# Substitutions in a minibinder against a YgaB-like protein

The target was a YgaB-like protein from Bacillaceae, or possibly one domain of it. Its site ran along a helical stretch near the N-terminus and included a second helical segment near the C-terminus.

Target sequence: MDKETEEQLAFLKEQLEWSKQQAILLEKIEIKLHQMKEIAEYVQDVELSAHEIDDLNQQFQTLQQEVASLQRELHSTVIH

The starting design was a 91-residue minibinder that met this site mainly through its second and third helices.

Starting sequence: MKSSKELSDELFSIFEEQMENLIKVFEELAKKNEELKEVAEEILAQIRKQKRVLERAKEKYKDSPIIVKLLELKGGFFSRQKEAGKKILNN

This is the structural model for those sequences.
Amino acid sequence: MDKETEEQLAFLKEQLEWSKQQAILLEKIEIKLHQMKEIAEYVQDVELSAHEIDDLNQQFQTLQQEVASLQRELHSTVIH
Amino acid sequence: MKSSKELSDELFSIFEEQMENLIKVFEELAKKNEELKEVAEEILAQIRKQKRVLERAKEKYKDSPIIVKLLELKGGFFSRQKEAGKKILNN
Repeated sequence: MDKETEEQLAFLKEQLEWSKQQAILLEKIEIKLHQMKEIAEYVQDVELSAHEIDDLNQQFQTLQQEVASLQRELHSTVIH
Repeated sequence: MKSSKELSDELFSIFEEQMENLIKVFEELAKKNEELKEVAEEILAQIRKQKRVLERAKEKYKDSPIIVKLLELKGGFFSRQKEAGKKILNN
């Protein structure tokens, strides 16, 4: 195997590892986005007390923060 | 003005074309260089997996802004894979 082919192989192995890591991060983000959608629909469809609405809003905001953190991770690995 | 559904349909069409072109790039790479074939085929498997995930998400979230967000995030994945494949195939 010549030197250029070795360099191309190393590059593709890094790209493959990046692909696997990206897939994991994207799946985590999808799960959290889905949970946020479920909360929004539940609040729309069900009569809730002010305390219950406040609790669900806190859960929603926590999920937003987690998605933002995962997005930063996702974009950081792309720059690699 | 475009609705969320119209926007997602347009993005899906763009990504379907991108994914098909991307598959062709790595199939050509795997065929062209025996020493790169195994890794190129593993990358192809990842691309095909993400294509299936995106197709299922289209059905699951077709009327929701979630699909637009997911498409935007997956765009980076396909764009980087396309650039990697072209970098090796180009003269």

None of these binders was made or assayed, so every structure and binding effect is a computed prediction. All substitutions were in the binder. Each mutant was built on and compared with the reference, meaning the best design up to that point.

## Phenylalanine in place of Gln50

Gln50, on helix 2, only grazed target Ala23 and Leu26. Phenylalanine here was predicted to diminish binding sharply. The mutant had no reliable pose, perhaps because a rigid ring could not fit where glutamine had.

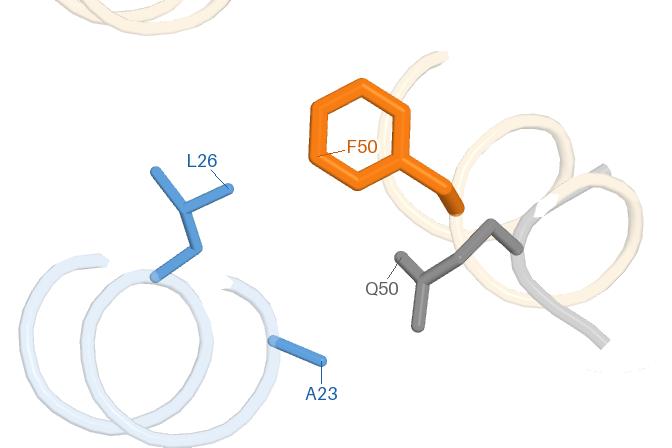
Phenylalanine in place of Gln50 near target Ala23 and Leu26, with the old side chain gray, the new one orange and target residues blue. Dashes in these pictures mark polar contacts in a single prediction; the discussion ignores those that don't recur across predictions.

## Arginine in place of Leu29, leucine in place of Phe77

Leu29, on helix 1, rested on target Leu12, while Phe77, on helix 3, lay against target Trp18, Ser19 and Gln22. Together the substitutions were predicted to diminish binding greatly. No dependable complex emerged. Either a charge beside a leucine or the loss of the aromatic ring could have been responsible.

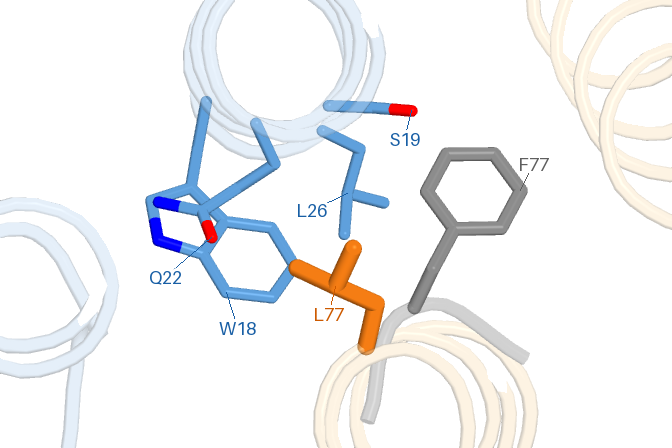
Leucine in place of Phe77, with target Trp18, Ser19, Gln22 and Leu26.

## Glutamine in place of Val39

Val39, on helix 2, sat against target Leu9, Leu12 and Lys13. Glutamine was predicted to diminish binding severely, and the binder's placement became uncertain. A polar amide probably suited this leucine patch poorly, having few hydrogen-bond partners there.

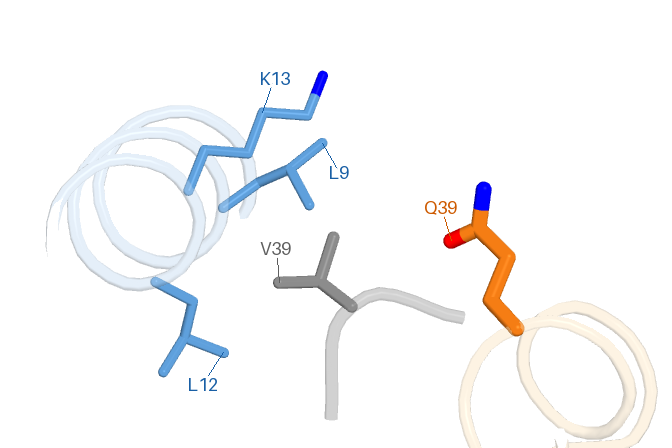
Glutamine in place of Val39, overlaid on the reference pose with target Leu9, Leu12 and Lys13.

## Isoleucine in place of Gln46

Gln46, on helix 2, made only glancing contact with target Leu16, Ser19, Lys20 and Ala23. A large boost in binding was predicted, and this mutant became the reference.

Ile46 packed on target Ser19 and Lys20. Binder Val39 also reached target Leu16 and Phe77 reached target Leu26, although Ile43 lost target Leu12. A compact nonpolar side chain likely filled space that the flexible glutamine had left loose.

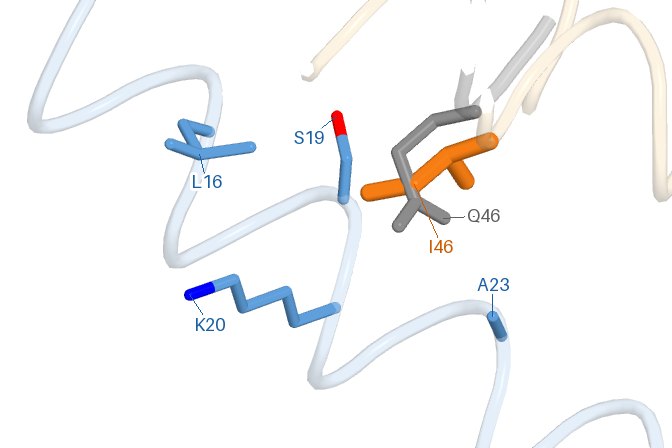
Isoleucine in place of Gln46, with target Leu16, Ser19, Lys20 and Ala23.

## Leucine in place of Glu42, asparagine in place of Phe77

Glu42, on helix 2, leaned on target Leu16, and Phe77 covered target Trp18, Ser19, Gln22 and Leu26. This pair was predicted to diminish binding steeply, leaving no credible pose. A small polar asparagine seemed a poor stand-in for the ring, but its effect was not separated from that of Leu42.

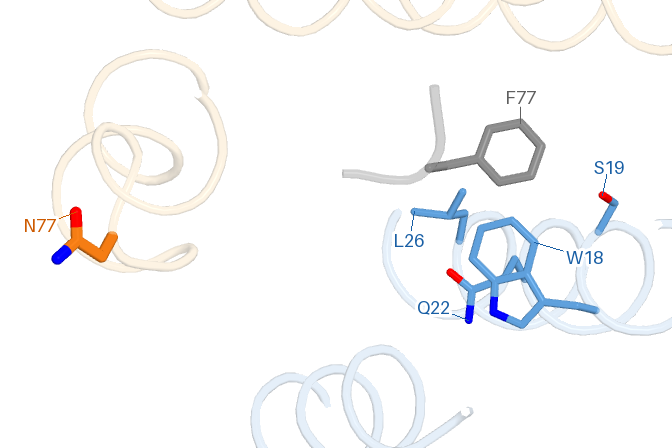
Asparagine in place of Phe77, overlaid on the reference pose with target Trp18, Ser19, Gln22 and Leu26.

## Phenylalanine in place of Asn33, glutamine in place of Ile43

Asn33, in a loop, brushed target Thr5 and Gln8, while Ile43, on helix 2, packed on target Gln15 and Leu16. Predicted binding was greatly diminished. The mutant could not be placed with confidence. Lost nonpolar packing at 43 and a bulky ring beside polar residues at 33 were both plausible causes.

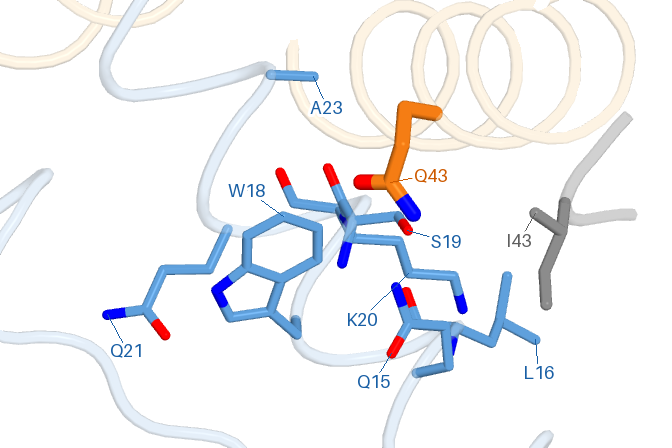
Glutamine in place of Ile43, overlaid on the reference pose near target Gln15, Leu16 and Ser19.

## Alanine in place of Leu36, valine in place of Ala57

On helix 2, Leu36 nestled against target Gln8, Leu9 and Leu12, and Ala57 scarcely met target Glu30. The substitutions were predicted to diminish binding substantially.

Ala36 hardly reached the two leucines. Val57 packed on target Glu30, but binder Tyr61 lost that contact. The gap left at 36 probably outweighed any gain at 57.

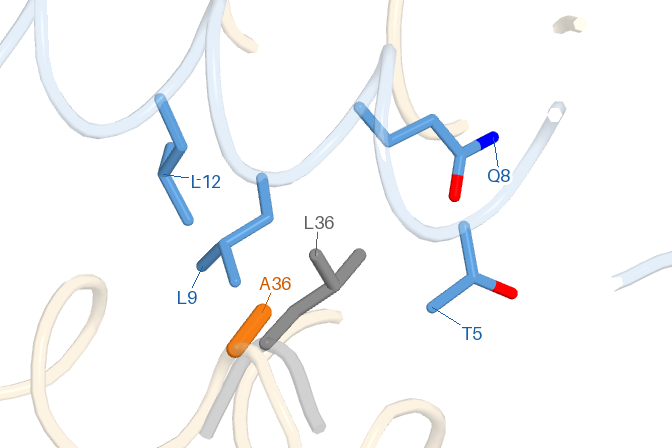
Alanine in place of Leu36, with target Thr5, Gln8, Leu9 and Leu12.

## Aspartate in place of Ile66, leucine in place of Ile88

On helix 3, Ile66 touched target Leu33 and Lys37, and Ile88 touched target Gln8, Phe11 and Leu12. The mutant was predicted to diminish binding.

Leu88 kept the same partners, whereas Asp66 held only target Leu33. A carboxylate against that leucine may have been costly, despite a new salt bridge from binder Lys74 to target Glu30.

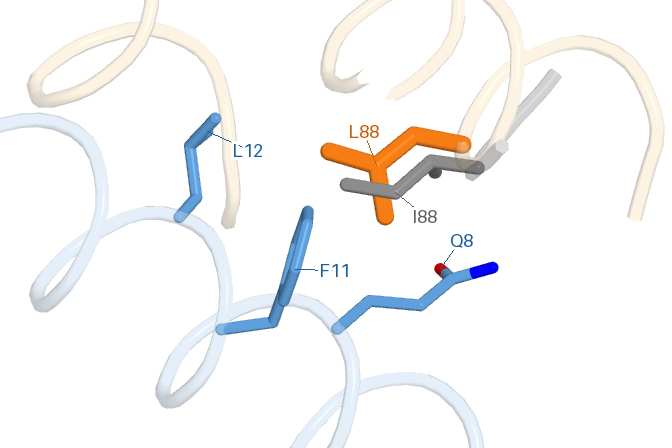
Leucine in place of Ile88, with target Gln8, Phe11 and Leu12.

## Tyrosine in place of Phe26, isoleucine in place of Val53

Phe26, on helix 1, skimmed target Leu12, and Val53, on helix 2, skimmed target Glu30. These substitutions were predicted to boost binding, and both passed into the new reference.

Contact stayed light, with Tyr26 extending to target Gln15 and Ile53 to target Glu27. Binder Ile43 regained target Leu12, and Gln50 settled on target Ala23. The slightly larger side chains may have improved the fit of their neighbours, though neither could be credited alone.

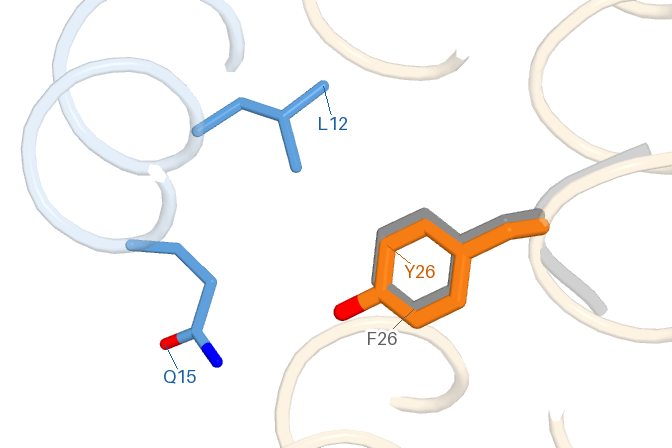
Tyrosine in place of Phe26, with target Leu12 and Gln15.

## Methionine in place of Glu35, phenylalanine in place of Leu70

Glu35, on helix 2, lay on target Met1 and Thr5, and Leu70, on helix 3, lay on target Glu30 and Leu33. Binding was predicted to diminish.

Met35 preserved its contacts, but Phe70 lost target Leu33. The ring may have fitted less well than leucine, although methionine could have contributed.

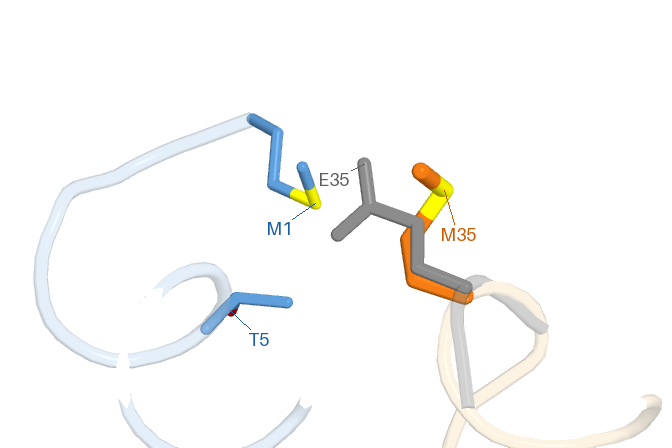
Methionine in place of Glu35, with target Met1 and Thr5.

## Lysine in place of Gln50, glutamine in place of Ala57

Gln50 now packed on target Ala23, while Ala57 barely reached target Glu30. The combination was predicted to diminish binding.

Lys50 hydrogen-bonded to target Ser19 and Gln22, and Gln57 to target Glu30, while binder Tyr61 lost its hydrogen bond to target His34. The added contacts did not explain the outcome, though burying polar groups can cost more than their new bonds repay.

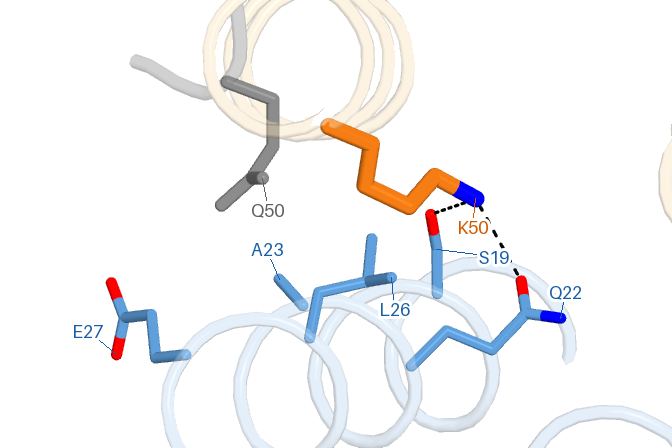
Lysine in place of Gln50, with target Ser19, Gln22, Ala23 and Leu26.

## Glycine in place of Leu36, methionine in place of Leu73

Leu36 packed on target Gln8, Leu9 and Leu12, and Leu73, on helix 3, on target Ile29, Gln71 and Leu74. The prediction was for diminished binding.

Gly36 made only faint contact, and Met73 lost target Leu74. As with alanine, shortening residue 36 probably left the leucine patch uncovered, but the two losses could not be weighed separately.

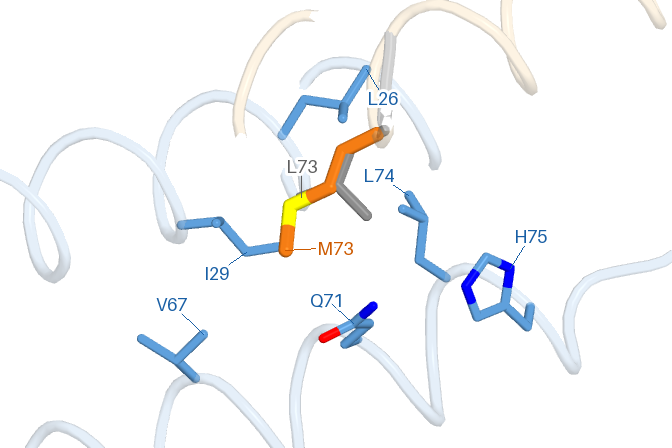
Methionine in place of Leu73, with target Ile29, Gln71 and Leu74.

## Valine in place of Leu70, arginine in place of Gln81

Leu70 rested on target Glu30 and Leu33. Gln81, on helix 3, hydrogen-bonded to target Gln15 and Ser19 and packed on Gln15 and Trp18. Predicted binding was essentially unchanged, and the reference was kept.

Val70 drew back from its partners, Arg81 retained the hydrogen bonds, and binder Arg80 gained one to target Gln22. Gains and losses may have cancelled.

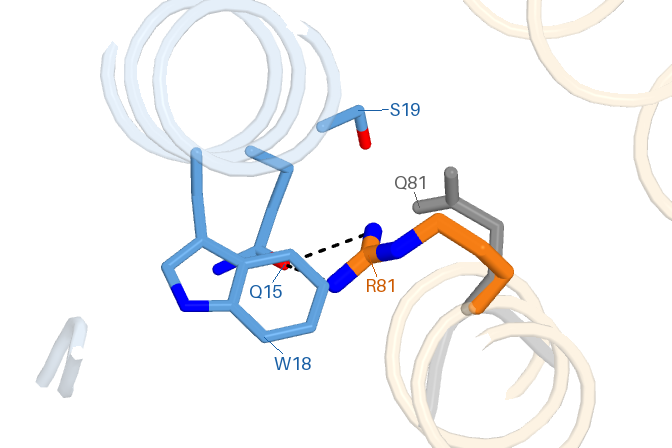
Arginine in place of Gln81, with target Gln15, Trp18 and Ser19.

## Lysine in place of Leu73, leucine in place of Phe77

Leu73 met target Ile29, Gln71 and Leu74, and Phe77 met target Trp18, Ser19, Gln22 and Leu26. This mutant was predicted to diminish binding heavily.

Lys73 only grazed target Gln71 and His75. Leu77 kept target Trp18 and found Leu74 but lost the ring's other partners. Together they likely loosened the nonpolar face of helix 3.

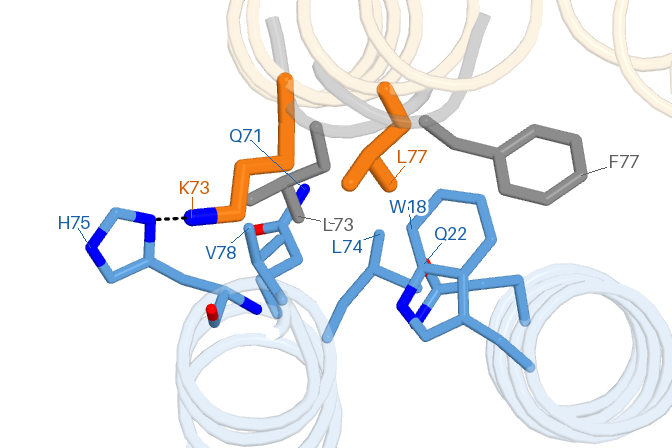
Lysine and leucine in place of Leu73 and Phe77, with the reference overlaid on the new pose near target Trp18, Gln22, Gln71 and Leu74.

## Lysine in place of Asn33, tryptophan in place of Lys60

Asn33 was just in reach of target Thr5, and Lys60, on helix 2, lay against target His34. The pair was predicted to boost binding and was carried forward as the reference.

Lys33 hydrogen-bonded to target Thr5 and Gln8. Trp60 spread across target Glu30, Leu33, His34 and Lys37, taking over Glu30 and His34 from binder Tyr61. Binder Gln50 and Ile53 also gained target Leu26. The lysine's reach and the indole's broad face could both have helped, by securing opposite ends of the site.

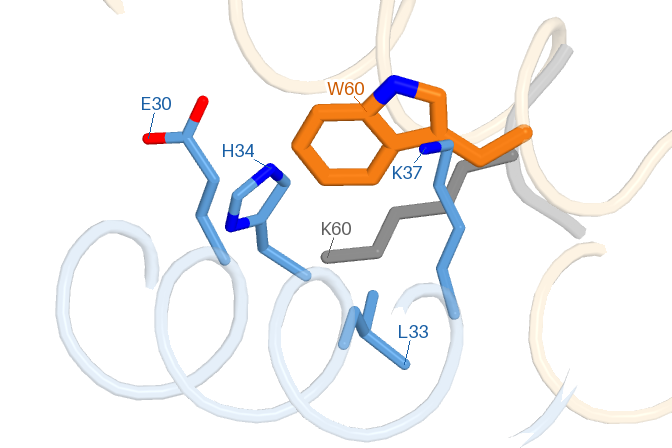
Tryptophan in place of Lys60, with the preceding binder overlaid on the new pose near target Glu30, Leu33, His34 and Lys37.

## Alanine in place of Gly85, methionine in place of Ile88

Gly85, on helix 3, had no lasting target contact, while Ile88 sat on target Gln8, Phe11 and Leu12. The substitutions were predicted to diminish binding considerably.

Ala85 made no steady contact either, and Met88 kept the same partners, so the local contacts offered no explanation. Binder Leu73 and Lys74 lost some packing, possibly reflecting a shift of helix 3.

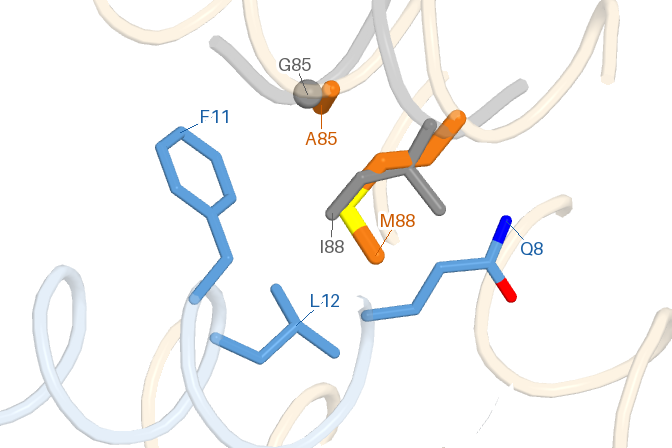
Alanine and methionine in place of Gly85 and Ile88, with target Gln8, Phe11 and Leu12.

## Tyrosine in place of Leu73, arginine in place of Gln81

Leu73 now packed on target Gln71, Leu74 and His75, and Gln81 hydrogen-bonded to target Ser19. Binding was predicted to diminish drastically, with no trustworthy pose. Either larger side chain might have crowded the interface.

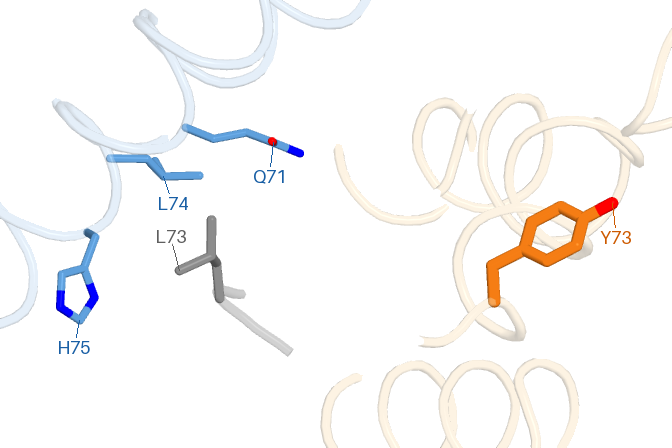
Tyrosine in place of Leu73, overlaid on the reference pose with target Gln71, Leu74 and His75.

## Arginine in place of Gln81

Here the only residue replaced was Gln81, the hydrogen-bond partner of target Ser19. Arginine alone was predicted to diminish binding sharply, and the pose was again unresolved.

It could therefore account for the preceding result without Tyr73. Its earlier tolerance may have depended on Val70, or on the fit before Lys33 and Trp60 were introduced.

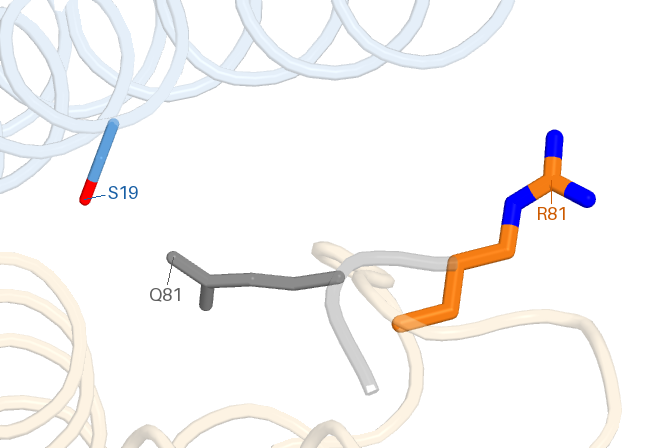
Arginine in place of Gln81, overlaid on the reference pose with target Ser19.

## Tryptophan in place of Glu42, isoleucine in place of Phe77

Glu42 touched target Leu16, and Phe77 touched target Trp18, Ser19, Gln22 and Val78. These substitutions were predicted to diminish binding by a wide margin.

Trp42 found no additional partner. Ile77 traded target Ser19 for Leu74, and binder Lys74 lost its hydrogen bond to target Gln22. A branched side chain may have matched this surface less well than a flat ring, though Trp42 could have shared the blame.

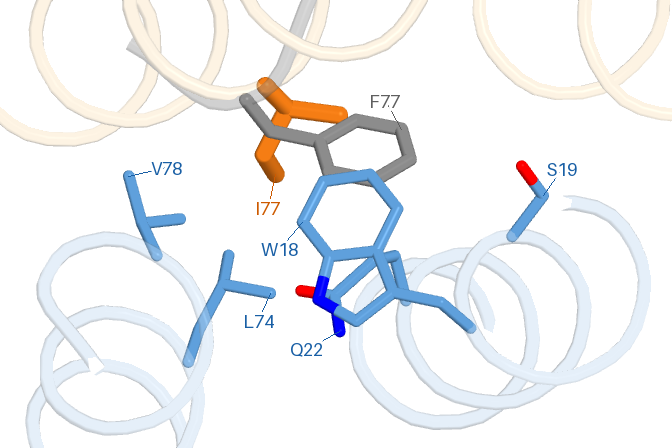
Isoleucine in place of Phe77, with target Trp18, Ser19, Gln22, Leu74 and Val78.

## The final design

The best design was the reference carrying Tyr26, Lys33, Ile46, Ile53 and Trp60. It was predicted to bind far better than the starting design, with a confidently modelled interface.

Final sequence: MKSSKELSDELFSIFEEQMENLIKVYEELAKKKEELKEVAEEILAIIRKQKRILERAKEWYKDSPIIVKLLELKGGFFSRQKEAGKKILNN

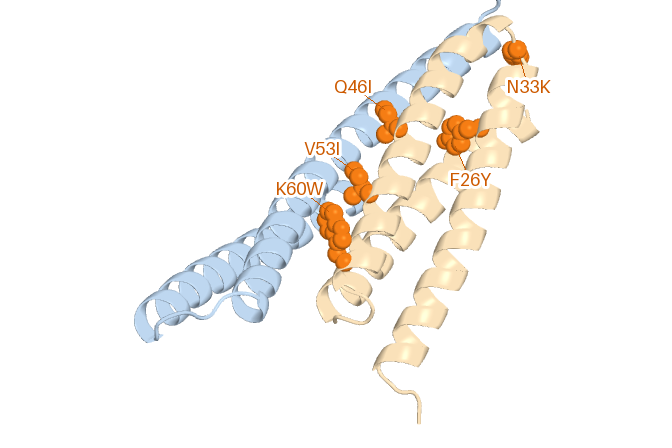
The final complex, with the target pale blue, the binder pale orange and side chains that differ from the start as orange spheres.

## What the predictions favored

The predictions favored nonpolar side chains along the target's Leu9, Leu12 and Leu16, supplied by binder Leu36, Val39 and Ile43, with Ile88 against target Phe11 and Leu12. Isoleucine at 46, on target Ser19 and Lys20, gave the only gain traced to a single substitution. On helix 3, they favored keeping Phe77 against target Trp18 and Leu73 against target Leu74. Every mutant altering either fared worse, although each carried a second substitution.

Further along, the preferred design placed Ile53 on target Leu26 and the broad Trp60 over target Leu33 and His34. Its polar links included binder Lys33 to target Thr5 and Gln8, Gln81 to target Ser19, and salt bridges from Lys49 and Arg56 to target Glu27 and Glu30.

The clearest substitutions to avoid were glutamine at 39, phenylalanine at 50 and, in the final background, arginine at 81. Paired substitutions also argued against shrinking Leu36, replacing Ile88 or putting polar groups on the nonpolar patches. Added hydrogen bonds did not by themselves ensure better predicted binding.